A phenylalanine stands out among the leucines, methionines and polar side chains along one helical face of the cell division protein ZapA from Siphonobacter. That face is our target, and the binder is an 89-residue minibinder that lays two helices against it. Every structure and outcome here reflects how a computational model sees the interface, and none comes from a laboratory measurement.

Target sequence: MGTNRTIHIQLAGTQYEMTIPKEDELYIREAAKLLNQQMQQLLEKENVHSMHERMTRVMLFCMVTNLKLNALQHQAFAQLEMMDELVNPVLRN

Starting binder: MNKEKIKKLKKIEKQLEELLEQLRELQEEIREMSDDEEESSDEDESDDGPLVRVMRQRAESIEDALRYALDVLRGVIAELEEEEEEEEE

This is the structural model for those sequences.
């Protein structure tokens, strides 16, 4: 059932060939679309003309965003736990 | 007493509000990952990929938890403040 397929995707005008699990194709194609949009913004808004630099910056942005989400989730859980300790003693029997 | 409990709960409320504001800033960064030209056009394209969708869904889940906690917390604070007023008479 682990079926692989070969796809071709466009990243900043360069075509890449990859062999992937079939169930990943949708994710990979949509990730490529997102990366291309971010790379276009870097070219147009920040005048970053190197394709390699644009790709590197987009990857860094995605990783930083993921780390920020992890940190926010951790802080939210800590606050919810503190609130639960203050409120729930009233609710237990 | 209730005064100390209210003070602790209000501190938590302030922290939750700060987290919500930080989250809203991050949500805008996630939104800009796809297309920031006329936000209304994004609603019809429905071309959020799995990566953007995962980040957006995580942020929405955190936002929902923070909003729910704030609603409950503000209600509890209001009830405790009302009890303090009745005790002073």
């Amino acid at each position: 059932m682990g079926t692989n397929r070969t796809i071709h995707i466009q990243l900043a005008g360069t075509q890449y060939e990859m062999t992937i699990p079939k169930e990943d194709e949708l994710y990979i194609r949509e990730a490529a679309k997102l990366l291309n949009q971010q790379m276009q913004q870097l070219l147009e808004k920040e005048n970053v003309h190197s394709m390699h630099e644009r790709m590197t910056r987009v990857m860094l942005f995605c990783m930083v965003t993921n780390l920020k989400l992890n940190a926010l989730q951790h802080q939210a859980f800590a606050q919810l736990e503190m609130m639960d300790e203050l409120v729930n003693p009233v609710l237990r029997n | 007493m209730n005064k100390e409990k209210i003070k602790k709960l209000k501190k938590i409320e302030k922290q939750l509000e700060e987290l919500l504001e930080q989250l809203r800033e991050l949500q805008e960064e996630i939104r800009e990952m796809s297309d920031d030209e006329e936000e209304s056009s994004d609603e019809d394209e429905s071309d959020d990929g799995p990566l953007v969708r995962v980040m957006r869904q995580r942020a929405e889940s955190i936002e929902d938890a923070l909003r729910y906690a704030l609603d409950v917390l503000r209600g509890v604070i209001a009830e405790l403040e009302e009890e303090e007023e009745e005790e002073e008479e």

At the outset, the binder's first helix runs along the target from L86 past L72 to that phenylalanine, F61. Its second helix comes back alongside, touching target L34, L69, Q73 and M83, among others. Each step makes several substitutions in the incumbent, the best binder so far, and they are carried forward only if the variant does better.

Step 1 makes L26I and M33F in the first helix. This variant is predicted to engage the target far more strongly than the starting design, and it becomes the incumbent. Binder M33 lay against target F61 and made a backbone hydrogen bond to Q38, whereas F33 covers both V58 and F61. Binder I26 keeps target K68 and L69 but leaves L72. An aromatic ring plausibly suits the hydrophobic patch around F61, although the pose also shifts and neither substitution is tested alone.

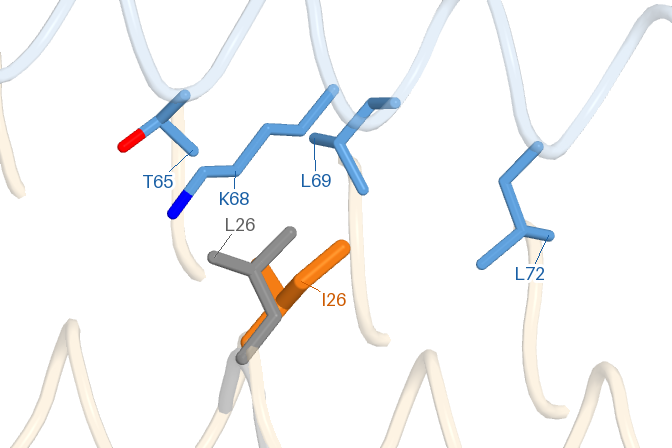
L26I beside target T65, K68, L69 and L72, with the old binder laid onto the new pose, the old side chain gray, the new one orange and target residues blue. Dashes in these pictures mark polar contacts in a single prediction; the text follows the consensus of the predictions, so the two can differ.

Step 2 tries R31D and E45V. Compared with the incumbent, this binder shows essentially no change in predicted affinity, so neither is kept. Position 31 in the first helix and position 45 in the loop have no lasting contact with the target before or after, which probably explains why changing their charges matters so little.

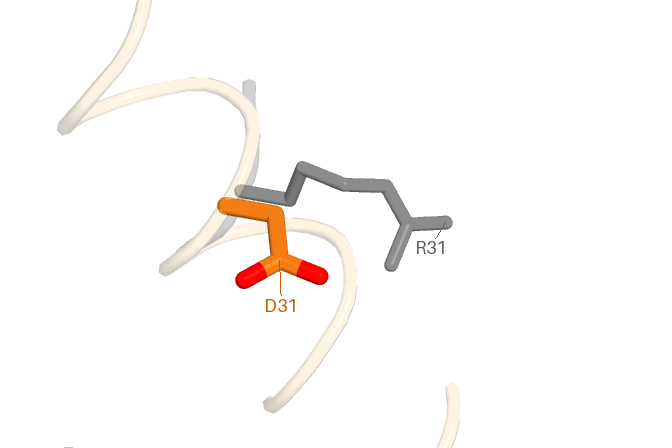
R31D, with no target residue near enough to be drawn.

Step 3 combines Q15N, L19I, E37L and M55I. The computed outcome is an improvement in engagement, and all four pass into the incumbent. The shorter amide of binder N15 gains a hydrogen bond to target Q79, while I19 retains target L72, Q75 and A76. Binder L37 trades salt bridges with target R54 and R57 for a backbone hydrogen bond to R54 and packing against V58. In the second helix, I55 exchanges target C62 for L69 while keeping T65 and N66. A closer fit at several points is a reasonable reading, but the credit belongs to the set.

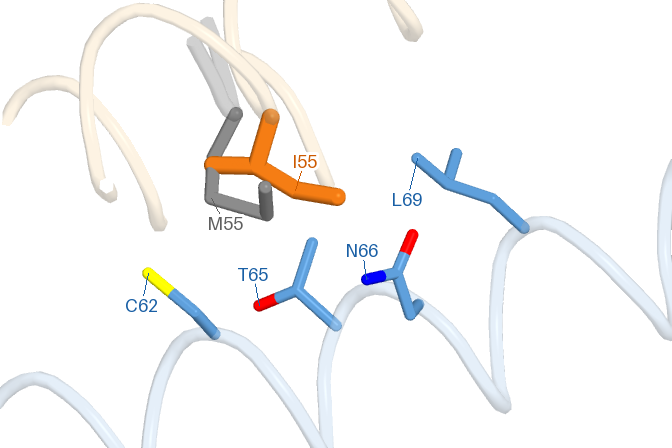
M55I among target C62, T65, N66 and L69.

Step 4 introduces L16K, F33Q, L37Y and I62H. With these, the binder's modelled hold on the target loosens greatly. The original side chains all made nonpolar contacts: L16 with target A76 and Q79, F33 and L37 around target V58, and I62 with target L69 and Q73. The variant cannot be placed reliably, so there are no new contacts to inspect. Adding polarity at so many packing positions is the likely trouble.

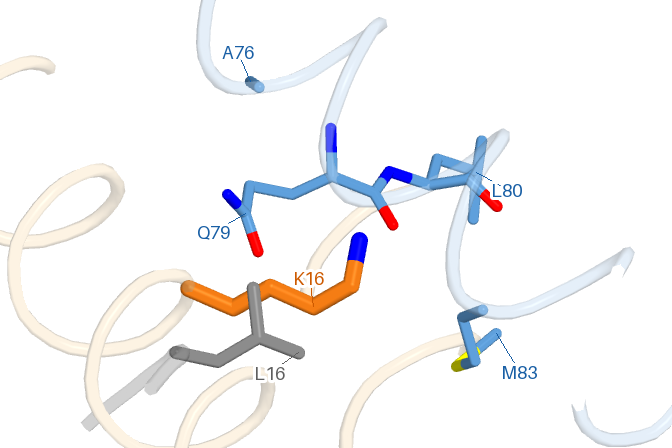
L16K with target A76, Q79, L80 and M83.

Step 5 brings L9Q, I19M, G49S and L80E. This set is predicted to underperform the incumbent. Binder L9 reached target M83, L86 and V87, but glutamine keeps only L86. Binder M19 moves from target L72 toward Q79. In the loop, S49 adds a hydrogen bond to target Q38, and binder position 80 stays out of contact. The new bond apparently cannot repay the lost hydrophobic packing.

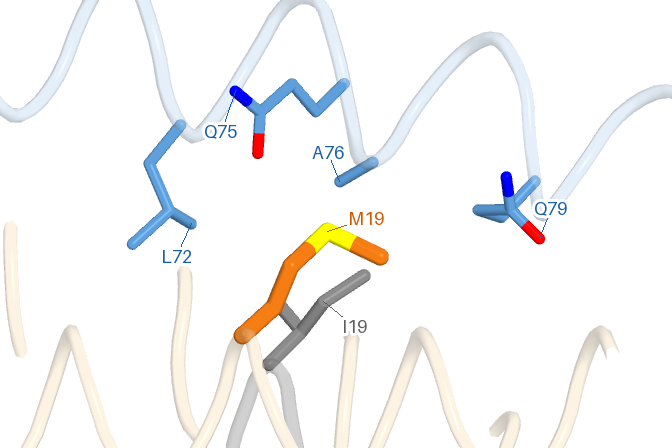
I19M beside target L72, Q75, A76 and Q79.

Step 6 tests L16N, I19E, E39D and V52L. Swapped into the incumbent, they impair predicted binding. Binder N16 loses target A76 and only grazes Q79. Binder E19 keeps its neighbours and hydrogen-bonds to Q79, but the bond from binder N15 disappears. L52 reaches target F61, and the loop's D39 has no stable partner. Placing polar groups over target A76 may cost more than the new contacts return.

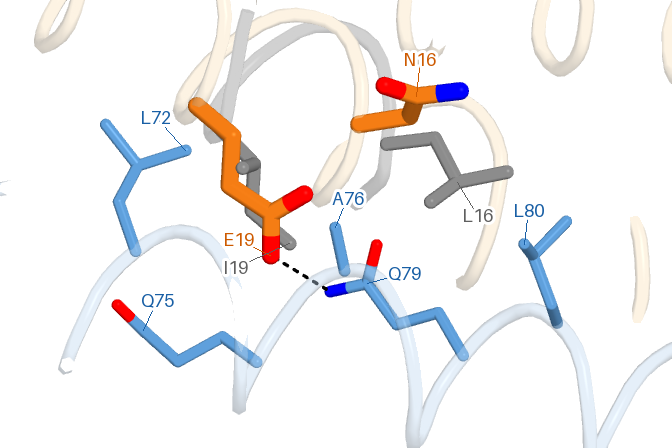
I19E and L16N with target L72, Q75, A76, Q79 and L80.

Step 7 pairs E43D with R58K. The variant is expected to engage the target less strongly than the incumbent. Loop position 43 stays clear of the target, which directs attention to the second helix. There, binder R58 hydrogen-bonds to target N66, N70 and Q73, and to the backbone of N66, while resting on L69. Lysine loses the backbone bond and Q73. The charge is the same, so the broad, branched tip of arginine seems to be what matters.

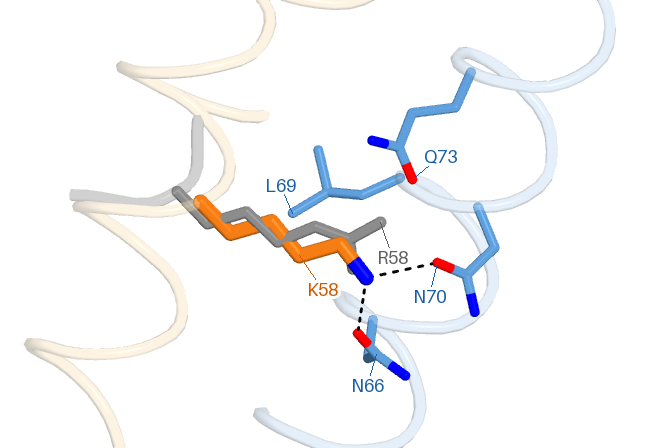
R58K facing target N66, L69, N70 and Q73.

Step 8 makes L37P, R53I, R58L and A69V. The predicted result for engagement is a loss. Binder L58 still touches target L69 but can form none of arginine's hydrogen bonds. P37, a poor helix former, gives up target R54 and V58. Binder position 53 had little contact to lose, and V69 gains target L80. Either position 37 or position 58 of the binder could account for the decline.

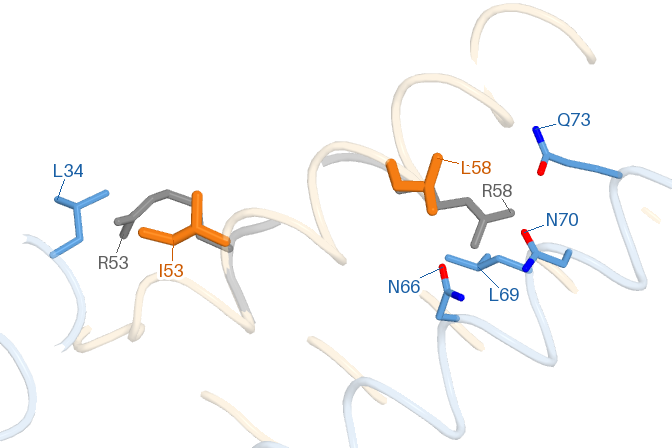
R58L and R53I with target L34, N66, L69, N70 and Q73.

Step 9 tries L37Q and V52W. With this pair, the binder's computed grip loosens. Q37 only brushes target R54 and V58, where leucine had a backbone hydrogen bond and steady packing. Binder W52 now leans on V58, while binder I55 slips from target L69 to C62. Reaching V58 from the second helix does not appear to replace what leucine supplies from the first.

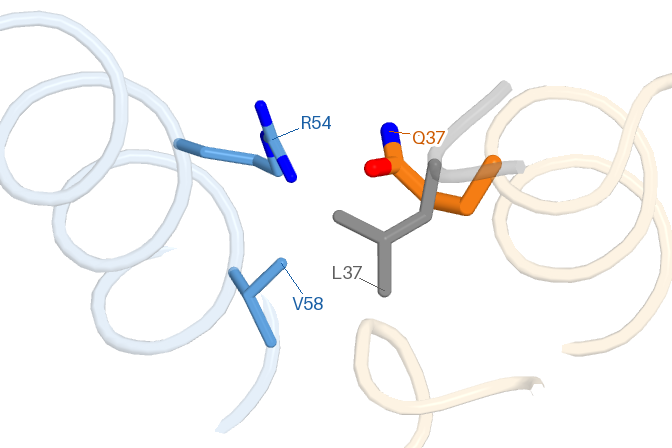
L37Q near target R54 and V58, with the old binder laid onto the new pose.

Step 10 combines K5M, Q22Y, R58V and L73W. Relative to the incumbent, this binder shows a loss of predicted affinity. M5 and Y22 keep target L86 and L72 respectively, and W73 spreads from target M83 onto D84 and V87. Valine at binder position 58 retains only the packing against target L69. The missing hydrogen bonds are the likeliest cause, despite the wider reach of the tryptophan.

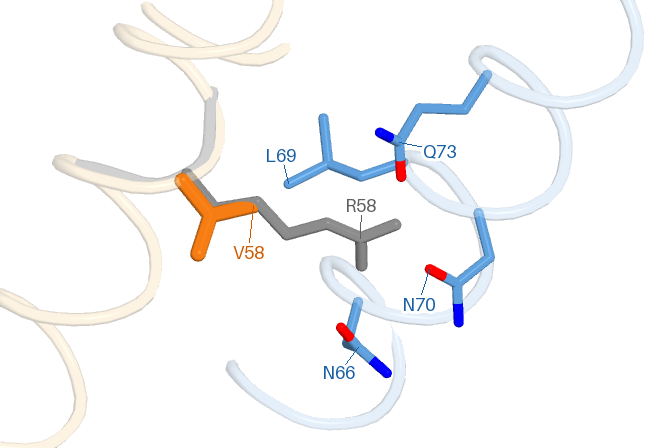
R58V opposite target N66, L69, N70 and Q73.

Step 11 introduces K5L and E43D. The modelled outcome is no appreciable change in engagement, and the incumbent stays. Binder L5 keeps target L86 and removes a positive charge near target R92, while D43 now forms a salt bridge with target K45. Binder L9, however, loses target M83. These effects may cancel, or each may simply be small.

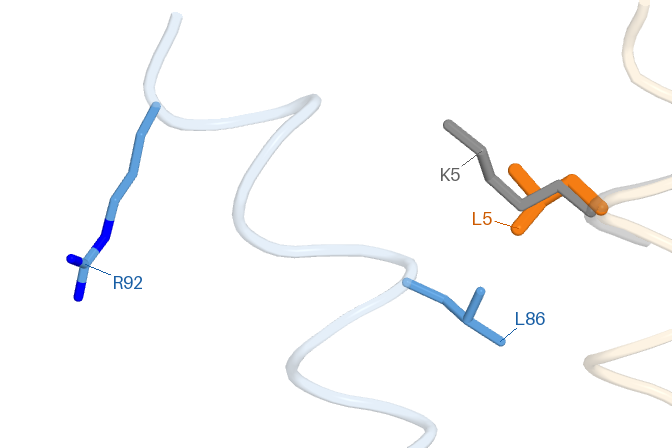
K5L beside target L86 and R92.

Step 12 pairs G49T with R58I. With them, the predicted hold on the target weakens. Loop position 49 only skims target Q38 as either residue. Binder I58 rests on target L69 but leaves N66, N70 and Q73 without arginine's bonds. Because the accompanying substitution alters so little, the comparison points fairly directly to a need for hydrogen bonding here.

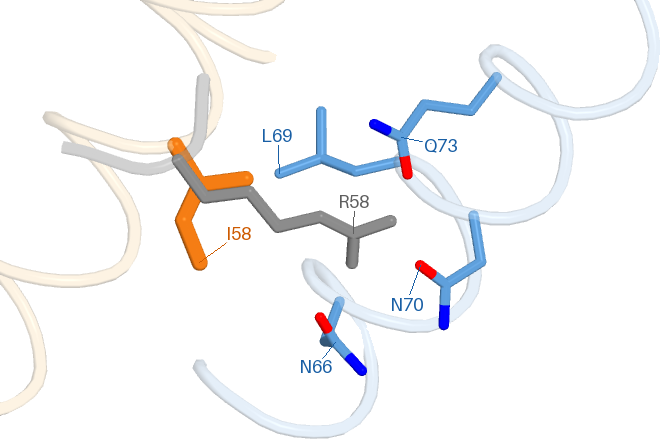
R58I with target N66, L69, N70 and Q73.

Step 13 brings I12T, I19S, P50W and L80D. In the prediction, this set falls far short of the incumbent. Binder T12 keeps target Q79 but loses M82 and M83, and S19 scarcely reaches target L72 and Q75. At the start of the second helix, P50 sat against target L34, L35 and Q38, whereas tryptophan finds no settled contact. Binder position 80 remains uninvolved. Losing packing in several separate places probably explains the size of the drop.

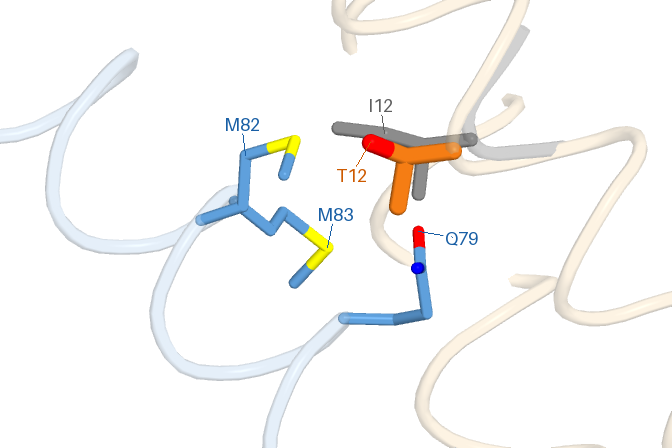
I12T near target Q79, M82 and M83, with the old binder laid onto the new pose.

Step 14 tests I62Y and L73A in the second helix. Placed in the incumbent, they impair computed binding. Y62 leaves target L69, lies against L72 and Q73, and hydrogen-bonds to their backbone. A73 hardly reaches target M83, which leucine covered. The smaller side chain may leave a gap, or the ring may fit poorly despite its bonds, and this pair cannot separate the two possibilities.

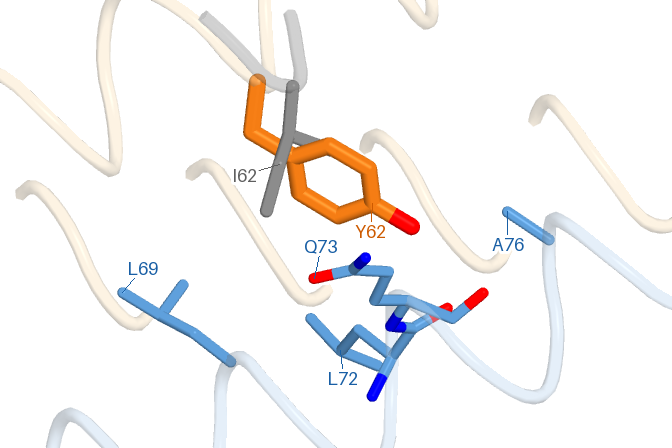
I62Y among target L69, L72, Q73 and A76.

Step 15 makes L9F, N15R, I19L and I62L. This variant is predicted to bind less strongly than the incumbent. Binder F9 and L19 keep the same target partners, but R15 lacks the hydrogen bond to target Q79, and L62 moves from target L69 to L72. Binder Q22 and I26 also lose L72. Even conservative changes of shape may disturb their neighbours, though the lost bond could matter as much.

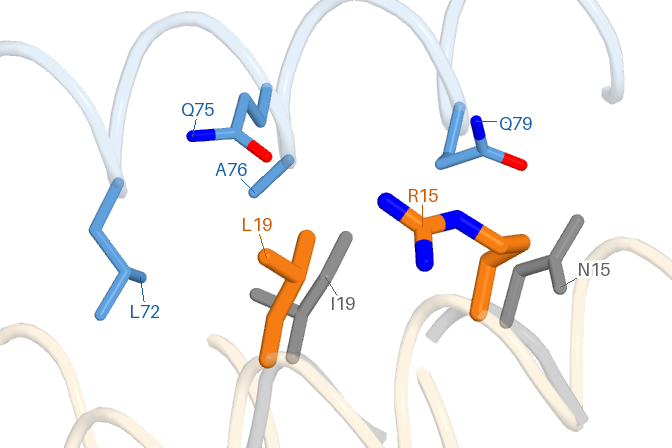
I19L and N15R beside target L72, Q75, A76 and Q79.

Step 16 combines N15L, Q22V, F33E and R53W. Against the incumbent, this binder shows a large loss of predicted affinity. E33 still touches target F61 but loses V58, and nearby binder L37 comes away from target R54 and V58. L15 cannot hydrogen-bond to target Q79, V22 keeps target L72, and W53 has no steady partner. A carboxylate on the hydrophobic patch is the leading suspect.

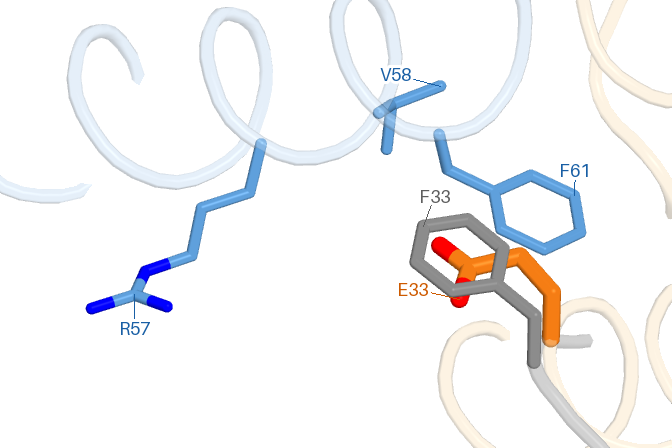
F33E with target R57, V58 and F61.

Step 17 tries K5I, L16M, E39D and I55S. The computed effect on engagement is a loss. Binder S55 makes only glancing contact where isoleucine lay against target T65, N66 and L69. M16 drops target A76, and I5 leaves target L86. In the loop, D39 gains a salt bridge with target R54 but also approaches the like charge of E46. Thinner packing overall is a plausible explanation.

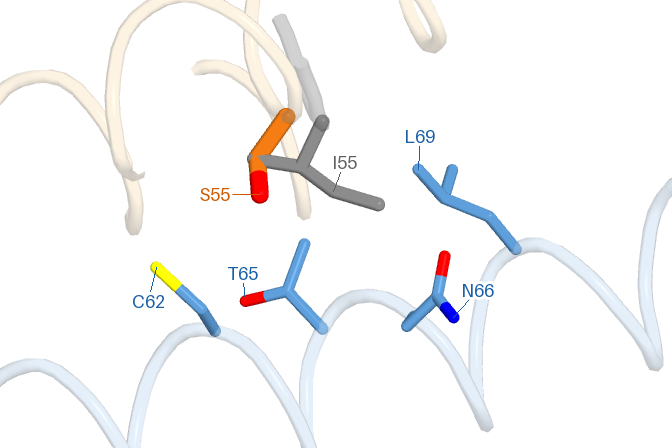
I55S among target C62, T65, N66 and L69.

Step 18 introduces L37R, E39L, R58D and L73V. With these, the binder's modelled hold slackens. The short, acidic D58 loses arginine's hydrogen bonds and hardly meets target L69. Binder R37 leaves target R54 and V58, perhaps repelled by the target's arginines, and binder I55 loses target N66 and L69. V73 keeps target M83, and L39 stays out of contact, so binder positions 37 and 58 seem the likelier causes.

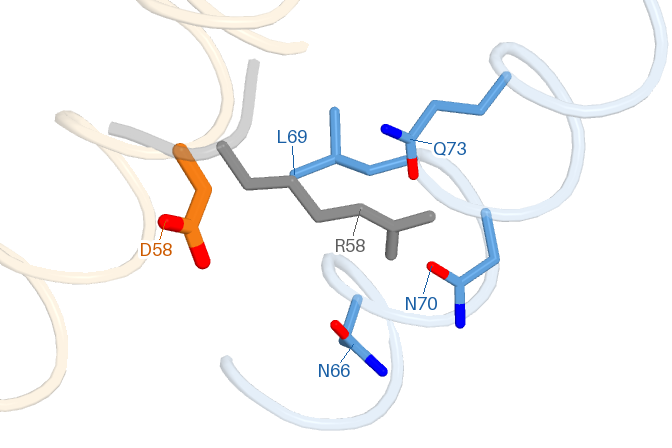
R58D facing target N66, L69, N70 and Q73.

The best design overall is the incumbent from step 3. It carries Q15N, L19I, L26I, M33F, E37L and M55I, has a confidently modelled interface, and is predicted to bind far better than the starting design.

Final binder: MNKEKIKKLKKIEKNLEEILEQLREIQEEIREFSDDLEESSDEDESDDGPLVRVIRQRAESIEDALRYALDVLRGVIAELEEEEEEEEE

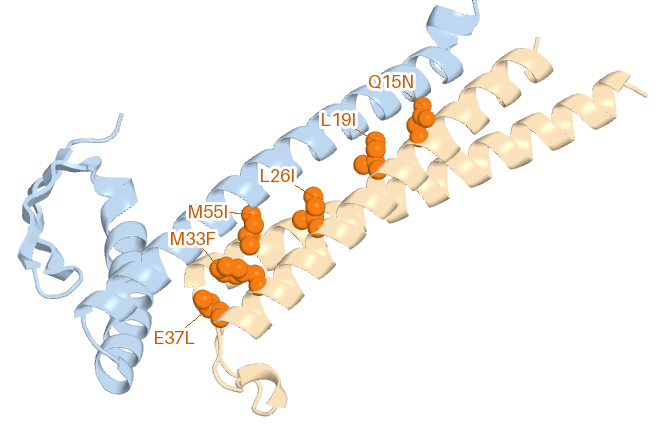
The whole final complex, with the target pale blue, the binder pale orange and side chains that differ from the start as orange spheres.

For this target, the predictions favor a long hydrophobic seam with a few well-placed polar groups. On the binder's first helix, that means F33 and L37 over the patch formed by target V58 and F61, isoleucines at 19 and 26 around target L72, L16 against target A76, and L9 and I12 along the stretch from target M82 to V87. On the second helix, it means a compact P50 near target L34 and L35, I55 and I62 flanking target L69, and L73 on target M83. Because the substitutions come in groups, these individual preferences remain inferences.

The best-supported polar preference is arginine at binder position 58, spanning target N66, N70 and Q73, since every variant with lysine, aspartate or an aliphatic residue there fares worse. The favored design also has N15 bonding to target Q79 and E29 pairing with target K68, though the latter is untested. The predictions argue against shrinking the seam's side chains or making them polar or charged, and they show no benefit from the changes tried in the loop or at positions away from the target.